# Side-chain swaps in a minibinder against DNA polymerase III subunit chi

A tryptophan on a helix, next to a loop bearing a glutamine and a phenylalanine, marks this site on the putative bacterial DNA polymerase III subunit chi. A 65-residue minibinder faces it with two helices.

Target sequence: MTRVDFYVLPDQKDNGRVLLACRLIDKAYHLGHTLYVLAASEAQAAALDDLLWTFRQDSFIPHERYPLTGENDSPILIGTRLAPDRHAQVLINFSNELPEDFARFERVVELVDQSPEVLAKSRERFRRYRDHGLTPETHKL

Starting binder sequence: MSERYYQLLITLASTYEQLKELKEMRAAGIDVELITKYIRVAEMKERQVPRMIGEEIEKYLRENN

Here is the predicted structure of the unmutated complex.
Amino acid sequence: MTRVDFYVLPDQKDNGRVLLACRLIDKAYHLGHTLYVLAASEAQAAALDDLLWTFRQDSFIPHERYPLTGENDSPILIGTRLAPDRHAQVLINFSNELPEDFARFERVVELVDQSPEVLAKSRERFRRYRDHGLTPETHKL
Amino acid sequence: MSERYYQLLITLASTYEQLKELKEMRAAGIDVELITKYIRVAEMKERQVPRMIGEEIEKYLRENN
């Protein structure tokens, strides 16, 4: 059964949620997990892709934009479309919606900051996960 | 210039040093298969960071005209 985790930041600093995502991706990669980042827009996907190269000077996390333009096999993919079948372990949800394929994943990660809009939409998704029979866990940071 | 620009320069320098170390390890025969994988990832980073630096320079020039 899918595990849902909400990580709640104490503020609304610019890039706070995306930097938190980078730290979570780093951890998942070193644990040997595949991970998909579902972005809300192509612009957000591009920004996350670039930040993942630079959030730490010594970061070596292999990652690529989805859909792929060549032959590669990165454990971390970032896109605006539903994830490919192989990436079914961890989903980080940056879309503002309940992901249609969320139940396919072992773990879904939701990132929340203190922005009123983000808080409101996150509360709605929390309720919707409960309506699907899940019990999301909240981690205050 | 912006703080991001200087951070990107530092990141690029670090990437070059890491590549140098990895290539020396491969040449010495240390974990060749694993080291080759790490070199490939570091080369991906080496291609992306200069593009980001270029974008920061263009942003600075646009904002200061």
């Amino acid at each position: 059964m899918t595990r849902v985790d909400f990580y709640v930041l104490p503020d609304q600093k610019d890039n706070g949620r995306v930097l938190l995502a980078c730290r979570l991706i780093d951890k998942a990669y070193h644990l040997g997990h595949t991970l998909y980042v579902l972005a809300a827009s192509e612009a957000q996907a591009a920004a996350l892709d670039d930040l993942l190269w630079t959030f730490r000077q010594d970061s070596f996390i292999p990652h690529e934009r989805y859909p792929l333009t060549g032959e590669n096999d990165s454990p971390i993919l970032i896109g605006t479309r539903l994830a490919p079948d192989r990436h079914a372990q961890v989903l980080i949800n940056f879309s503002n919606e309940l992901p249609e394929d969320f139940a396919r994943f072992e773990r879904v990660v939701e990132l929340v900051d203190q922005s009123p809009e983000v808080l409101a939409k996150s509360r709605e998704r929390f309720r919707r996960y409960r309506d699907h029979g899940l019990t999301p866990e909240t981690h205050k940071l | 210039m912006s703080e991001r620009y200087y951070q990107l320069l530092i990141t690029l320098a670090s990437t070059y040093e890491q590549l140098k170390e990895l290539k020396e390890m491969r040449a010495a025969g240390i974990d060749v298969e694993l080291i080759t994988k790490y070199i490939r990832v570091a080369e991906m980073k080496e291609r992306q960071v200069p593009r980001m630096i270029g974008e920061e320079i263009e942003k600075y020039l646009r904002e200061n005209n």

Every structure and binding outcome here is computed, and none is measured. Each step swaps binder residues in the running best, which at first is the starting design.

## Step 1

How does Lys45→Met + Val49→His stack up against the running best on binding?

Prediction: Behind it. Lys45, on binder helix 2, hydrogen-bonds to the backbone of target Trp53, Gln57 and Ser59, while binder Val49 makes no lasting contact. Methionine cannot form those bonds, a likely cause, though the swaps are not separated.

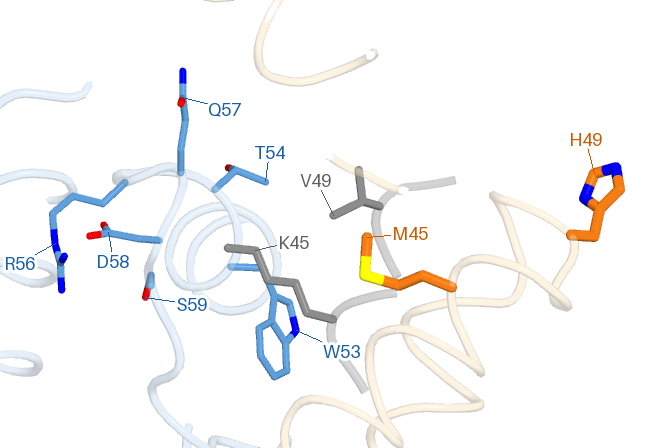
Lys45→Met + Val49→His overlaid on the earlier pose, with old side chains gray, new ones orange and target residues, including Trp53, Gln57 and Ser59, blue. Each close-up shows one of several predicted models, with close polar atoms joined by dashes; the text goes by what most predictions agree on, which may be fewer bonds.

## Step 2

Does Val41→Lys + Met52→Glu raise binding?

Prediction: It doesn't; it lowers it. On binder helix 2, Val41 rests against target Trp53, Phe60 and Pro62, and Met52 against target Asp50, Trp53 and Thr54. The variant cannot be placed reliably, but charges probably suit neither spot.

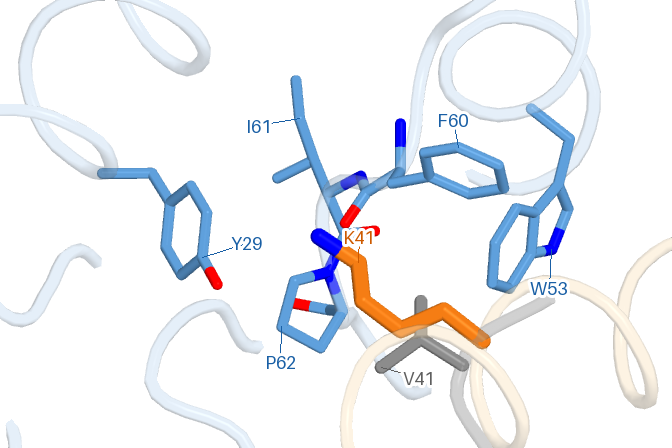
Val41→Lys overlaid on the earlier pose, near target Trp53, Phe60 and Pro62.

## Step 3

Suppose you might order Lys45→Phe. Does it bind better or worse than the running best?

Prediction: Worse; binding drops. The variant's position is uncertain. A phenyl ring might lie against target Trp53, but it cannot donate lysine's hydrogen bonds, which probably explains the loss.

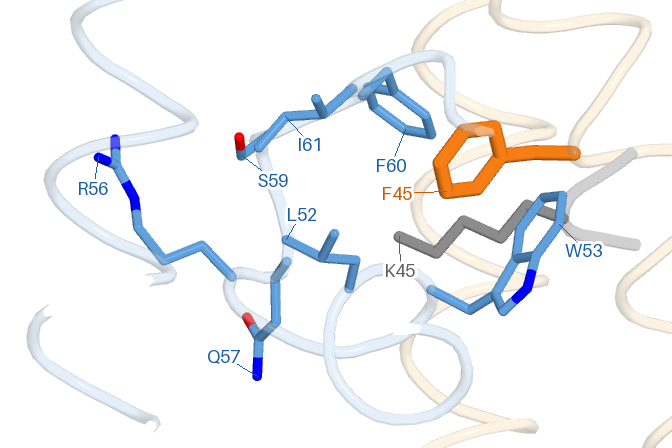
Lys45→Phe with target Trp53, Gln57, Ser59 and Phe60.

## Step 4

How does Met52→Asn compare with the running best?

Prediction: It falls behind. No dependable bound arrangement emerges. Short, polar asparagine presumably cannot cover target Asp50, Trp53 and Thr54 as methionine's flexible, nonpolar chain does.

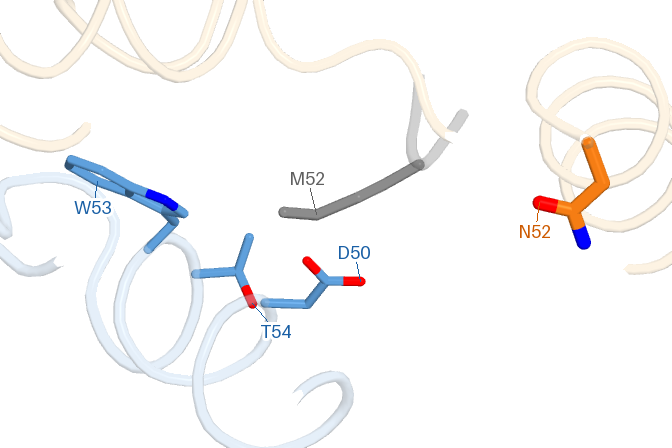
Met52→Asn overlaid on the earlier pose, near target Asp50, Trp53 and Thr54.

## Step 5

Can you say whether Lys45→Ala raises binding?

Prediction: It doesn't; binding weakens. Alanine lacks both the amine that bonds to the target backbone and the long chain that lies along target Trp53. The model is uncertain, but a loss with so small a residue suggests missing interactions rather than crowding.

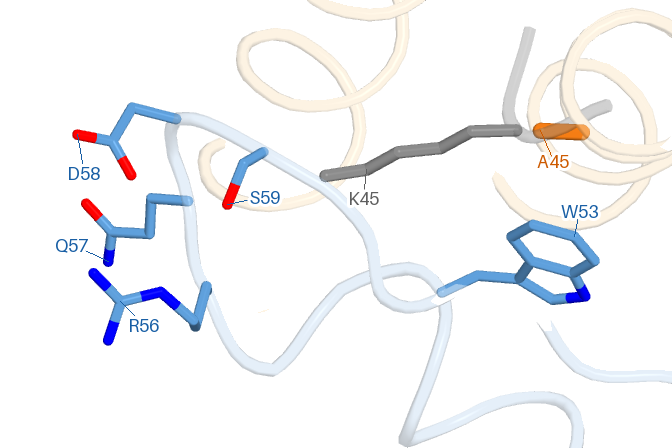
Lys45→Ala with target Trp53, Gln57 and Ser59.

## Step 6

Does Thr11→Val bind better or worse than the running best?

Prediction: Neither; it's about the same, so threonine stays. On binder helix 1, it only grazes target Thr54 and Gln57, and similarly sized valine grazes these and Trp53. Binder Lys45 loses its bond to the target Trp53 backbone, without evident cost.

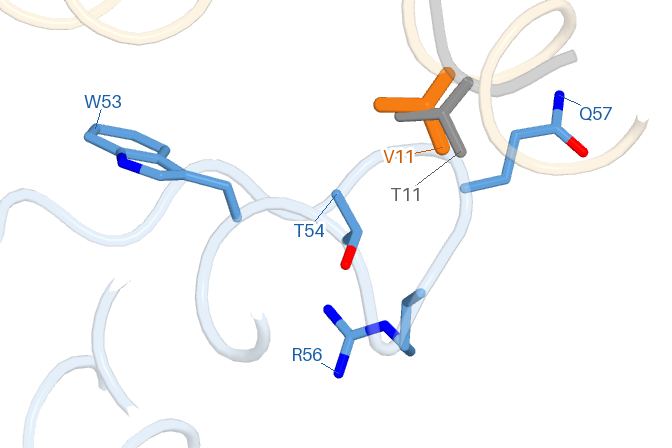
Thr11→Val with target Trp53, Thr54 and Gln57.

## Step 7

Where does Met44→Ser + Lys45→Val stand against the running best?

Prediction: Behind it. Binder Met44 lies against target Trp53 and Glu64, and the variant finds no clear placement. Losing lysine's hydrogen bonds could account for the drop, so serine's share is unknown.

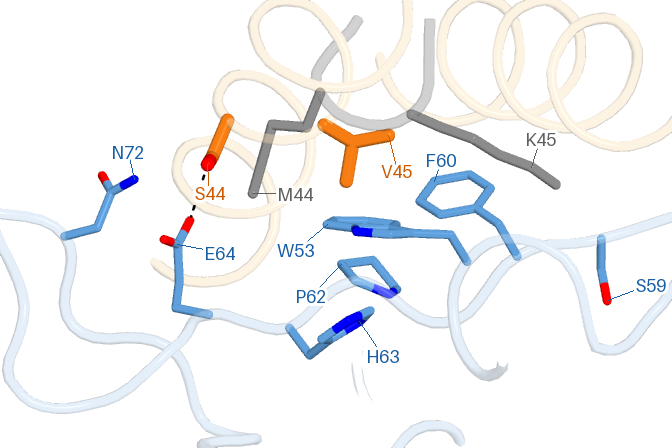
Met44→Ser + Lys45→Val with target Trp53, Ser59 and Glu64.

## Step 8

Does Gln18→Tyr raise binding?

Prediction: It does, by a wide margin, and becomes the running best. Both side chains reach from binder helix 1 to target Phe60, and binder Ser14 now meets target Gln57. A more hydrophobic partner probably suits the phenyl ring better than glutamine's amide.

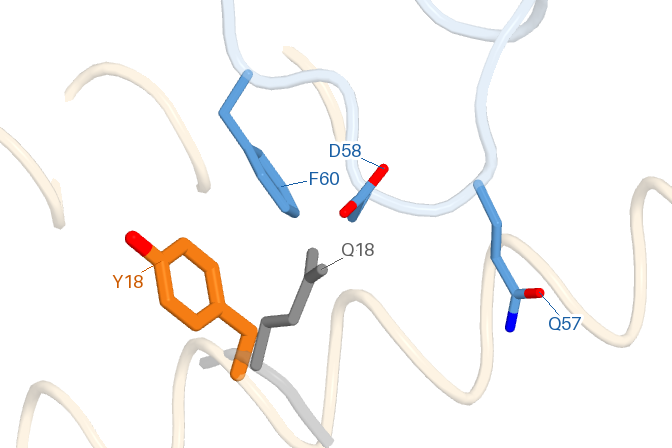
Gln18→Tyr with target Gln57, Asp58 and Phe60.

## Step 9

You are considering Arg51→Lys + Met52→Glu. Does it bind better or worse?

Prediction: Far worse. Binder Arg51 forms a salt bridge with target Asp50, which binder Met52 also touches. Lysine keeps the positive charge, whereas glutamate may repel that aspartate and sacrifice nonpolar packing. The variant's structure is unreliable, and neither swap is isolated.

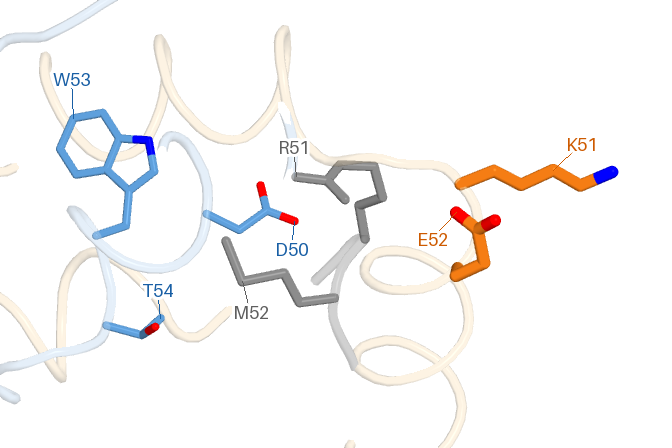
Arg51→Lys + Met52→Glu overlaid on the earlier pose, near target Asp50, Trp53 and Thr54.

## Step 10

How does Arg4→Leu stack up against the running best?

Prediction: Roughly level, and it is not kept. The arginine, early in binder helix 1, just brushes target Thr54, and leucine makes no consistent contact. There seems little to lose here.

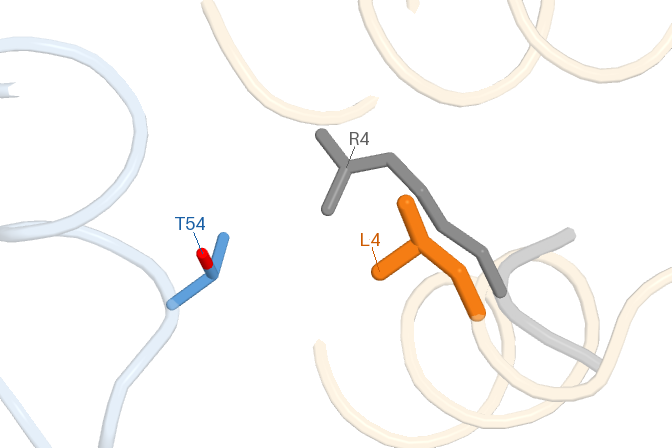
Arg4→Leu with target Thr54.

## Step 11

Would Val41→Lys + Arg51→Val raise binding?

Prediction: No; it lowers it sharply. The variant has no trustworthy fit. Lysine brings charge toward target Trp53, Phe60 and Pro62, while valine cannot keep the salt bridge to target Asp50. Either or both could be responsible.

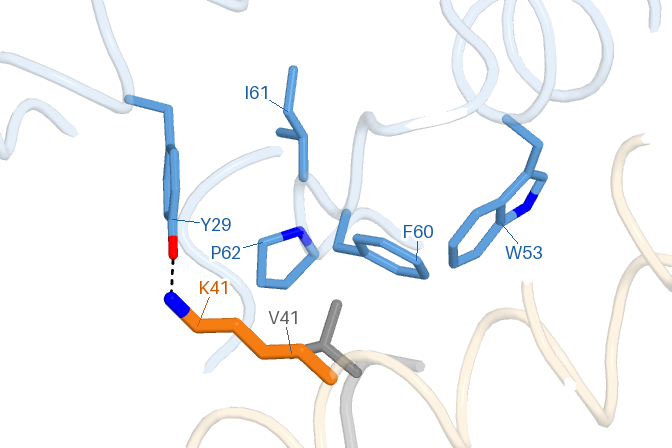
Val41→Lys with target Trp53, Phe60 and Pro62.

## Step 12

Does Tyr18→Val bind better or worse than the running best?

Prediction: Neither; it's about the same, and tyrosine stays. Valine also sits against target Phe60, suggesting that this position needs nonpolar surface and can do without an aromatic ring.

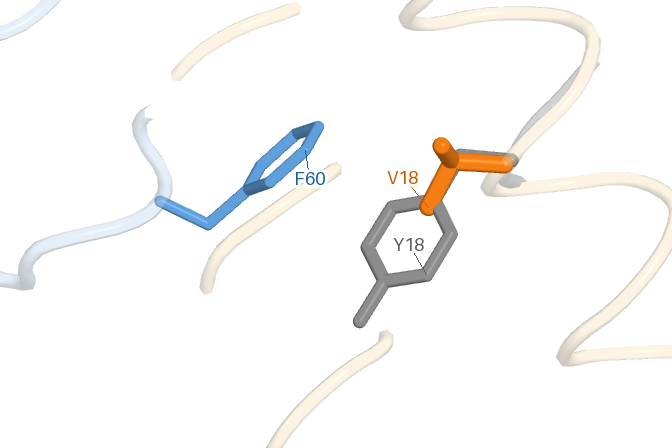
Tyr18→Val with target Phe60.

## Step 13

How does Ser14→Ile fare against the running best?

Prediction: Ahead of it, and the swap is carried forward. On binder helix 1, serine touches target Gln57, while isoleucine also reaches target Asp58. Binder Gln7 gains two kinds of hydrogen bond to target Gln57, backbone and side-chain, and binder Thr15 meets target Phe60. The larger side chain may seat the helix more snugly along the loop.

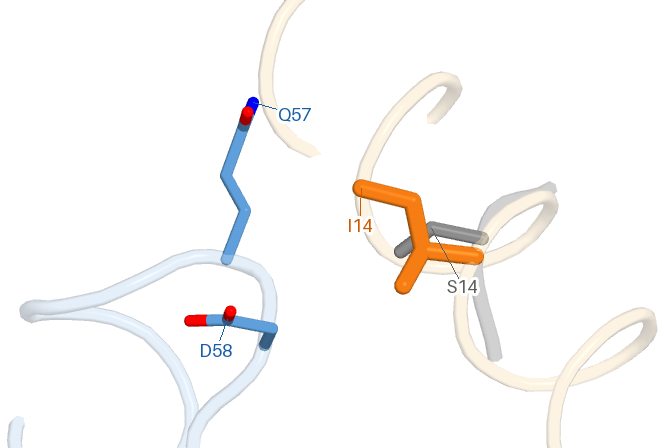
Ser14→Ile with target Gln57 and Asp58.

## Step 14

Does Ile10→Arg raise binding?

Prediction: It doesn't; binding is flat, so isoleucine remains. It leans from binder helix 1 onto target Gln57, which arginine hardly reaches. Binder Gln7 also loses its side-chain bond to that residue, so both contacts appear dispensable.

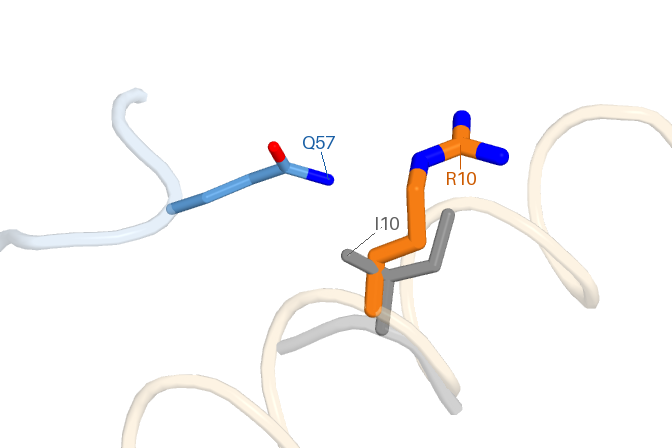
Ile10→Arg with target Gln57.

## Step 15

If you order Val41→Ile, should you expect better or worse binding?

Prediction: About the same, and valine is retained. Isoleucine keeps contact with target Phe60 and Pro62 but not Trp53. Its similar branched, nonpolar shape probably explains the tolerance.

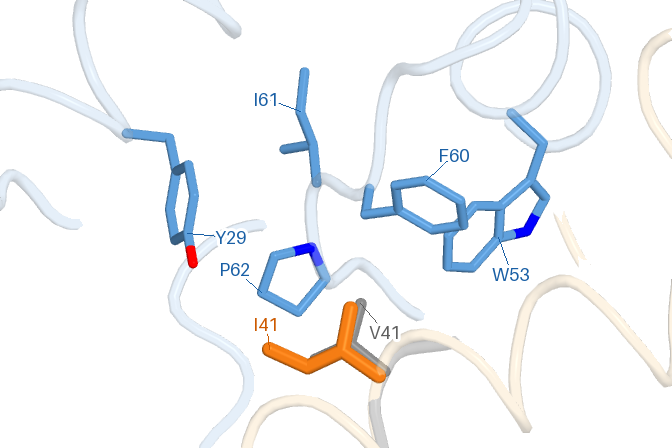
Val41→Ile with target Trp53, Phe60 and Pro62.

## Step 16

How does Lys45→Asp measure up to the running best?

Prediction: Far behind it. The lysine now touches target Phe60 as well as Trp53, besides bonding to the backbone. The variant cannot be positioned with confidence, but a short, negative aspartate would likely repel the carbonyl oxygens that lysine satisfies.

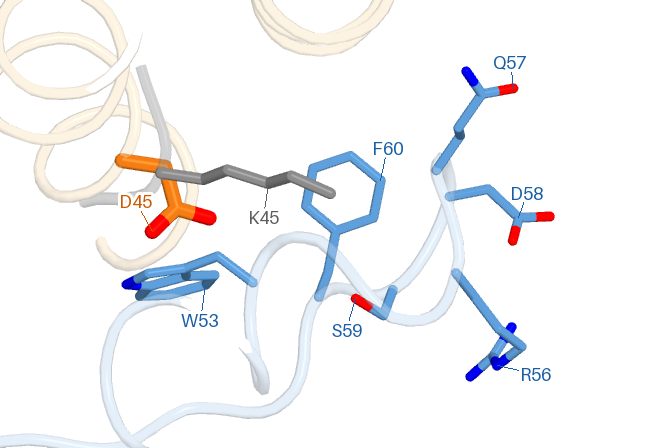
Lys45→Asp overlaid on the earlier pose, near target Trp53, Gln57, Ser59 and Phe60.

## Step 17

Can you say whether Gln7→Glu raises binding?

Prediction: It doesn't; binding holds level, and glutamine stays. On binder helix 1, glutamate keeps the backbone hydrogen bond with target Gln57 but loses the side-chain one. Binder Thr11 settles against that same residue, perhaps compensating.

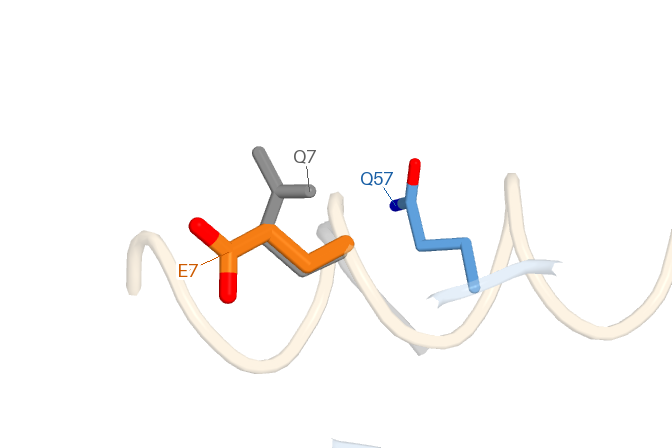
Gln7→Glu with target Gln57.

## Step 18

Would Ile10→Thr bind better or worse than the running best?

Prediction: Neither, so it is set aside. Threonine, branched like isoleucine, still contacts target Gln57. Binder Gln7 loses its side-chain bond there while binder Leu8 gains contact with target Thr54, possibly an even trade.

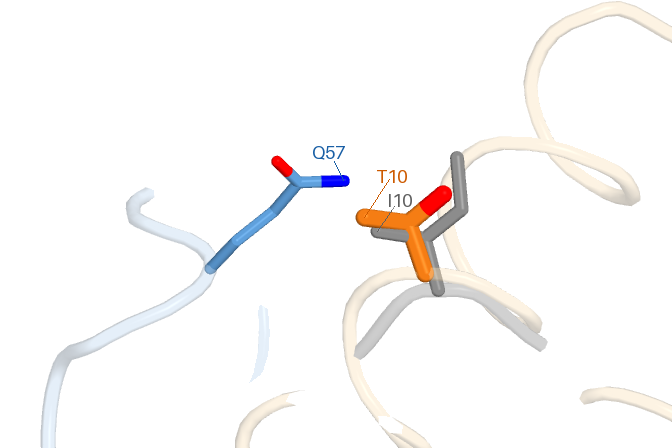
Ile10→Thr with target Gln57.

## Step 19

How does Gln48→Ala + Leu61→Lys stack up against the running best?

Prediction: Ahead of it, and both helix 2 swaps are kept. Alanine rests against target Trp53 as glutamine does, and neither residue at binder position 61 steadily touches the target. The contacts don't explain the gain. Alanine may stabilize the helix and lysine may suit solvent, but neither earns the credit alone.

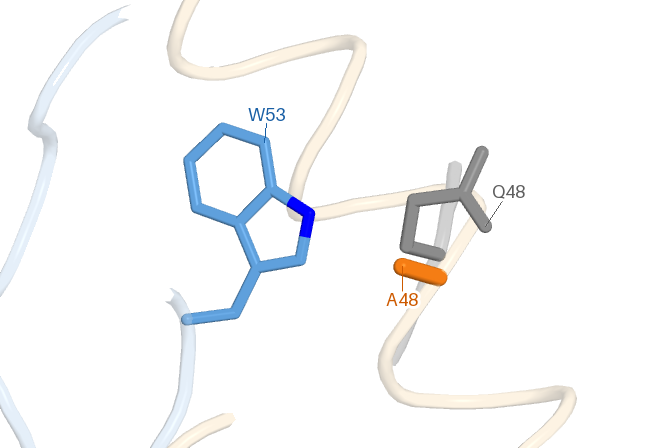
Gln48→Ala with target Trp53.

## What this target wants

The overall best carries Ser14→Ile + Gln18→Tyr + Gln48→Ala + Leu61→Lys. Its interface is confidently modelled, and it is predicted to bind far better than the start.

Final binder sequence: MSERYYQLLITLAITYEYLKELKEMRAAGIDVELITKYIRVAEMKERAVPRMIGEEIEKYKRENN

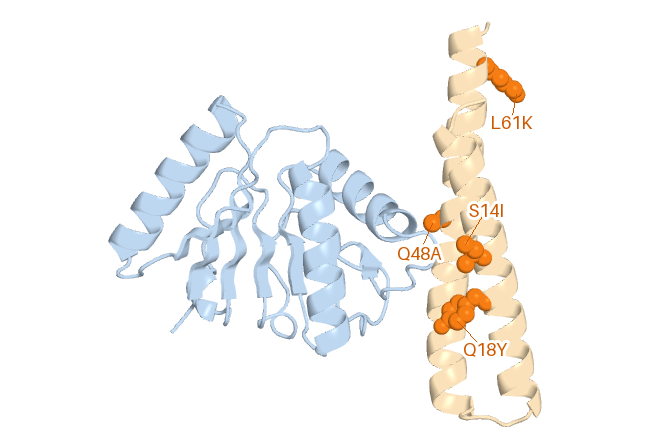
The final complex, with the target pale blue, the binder pale orange and side chains that differ from the start as orange spheres.

On binder helix 2, the predictions favor lysine at 45, bonding to the backbone of target Trp53, Gln57 and Ser59. Around it they favor nonpolar packing: methionine at 52 over target Trp53 and Thr54, and valine or isoleucine at 41 against target Phe60 and Pro62. Binder Met44, Ala48 and the salt-bridging Arg51 belong to the best interface, though none is tested alone.

On binder helix 1, they favor tyrosine or valine at 18 against target Phe60, and isoleucine at 14 along target Gln57 and Asp58. Binder positions 4, 7, 10 and 11 tolerate the swaps tried.

Above all, the predictions argue against replacing binder Lys45 or putting a short polar residue at 52. On the evidence of paired swaps, they also disfavor a positive charge at 41 and a negative one at 52, beside target Asp50.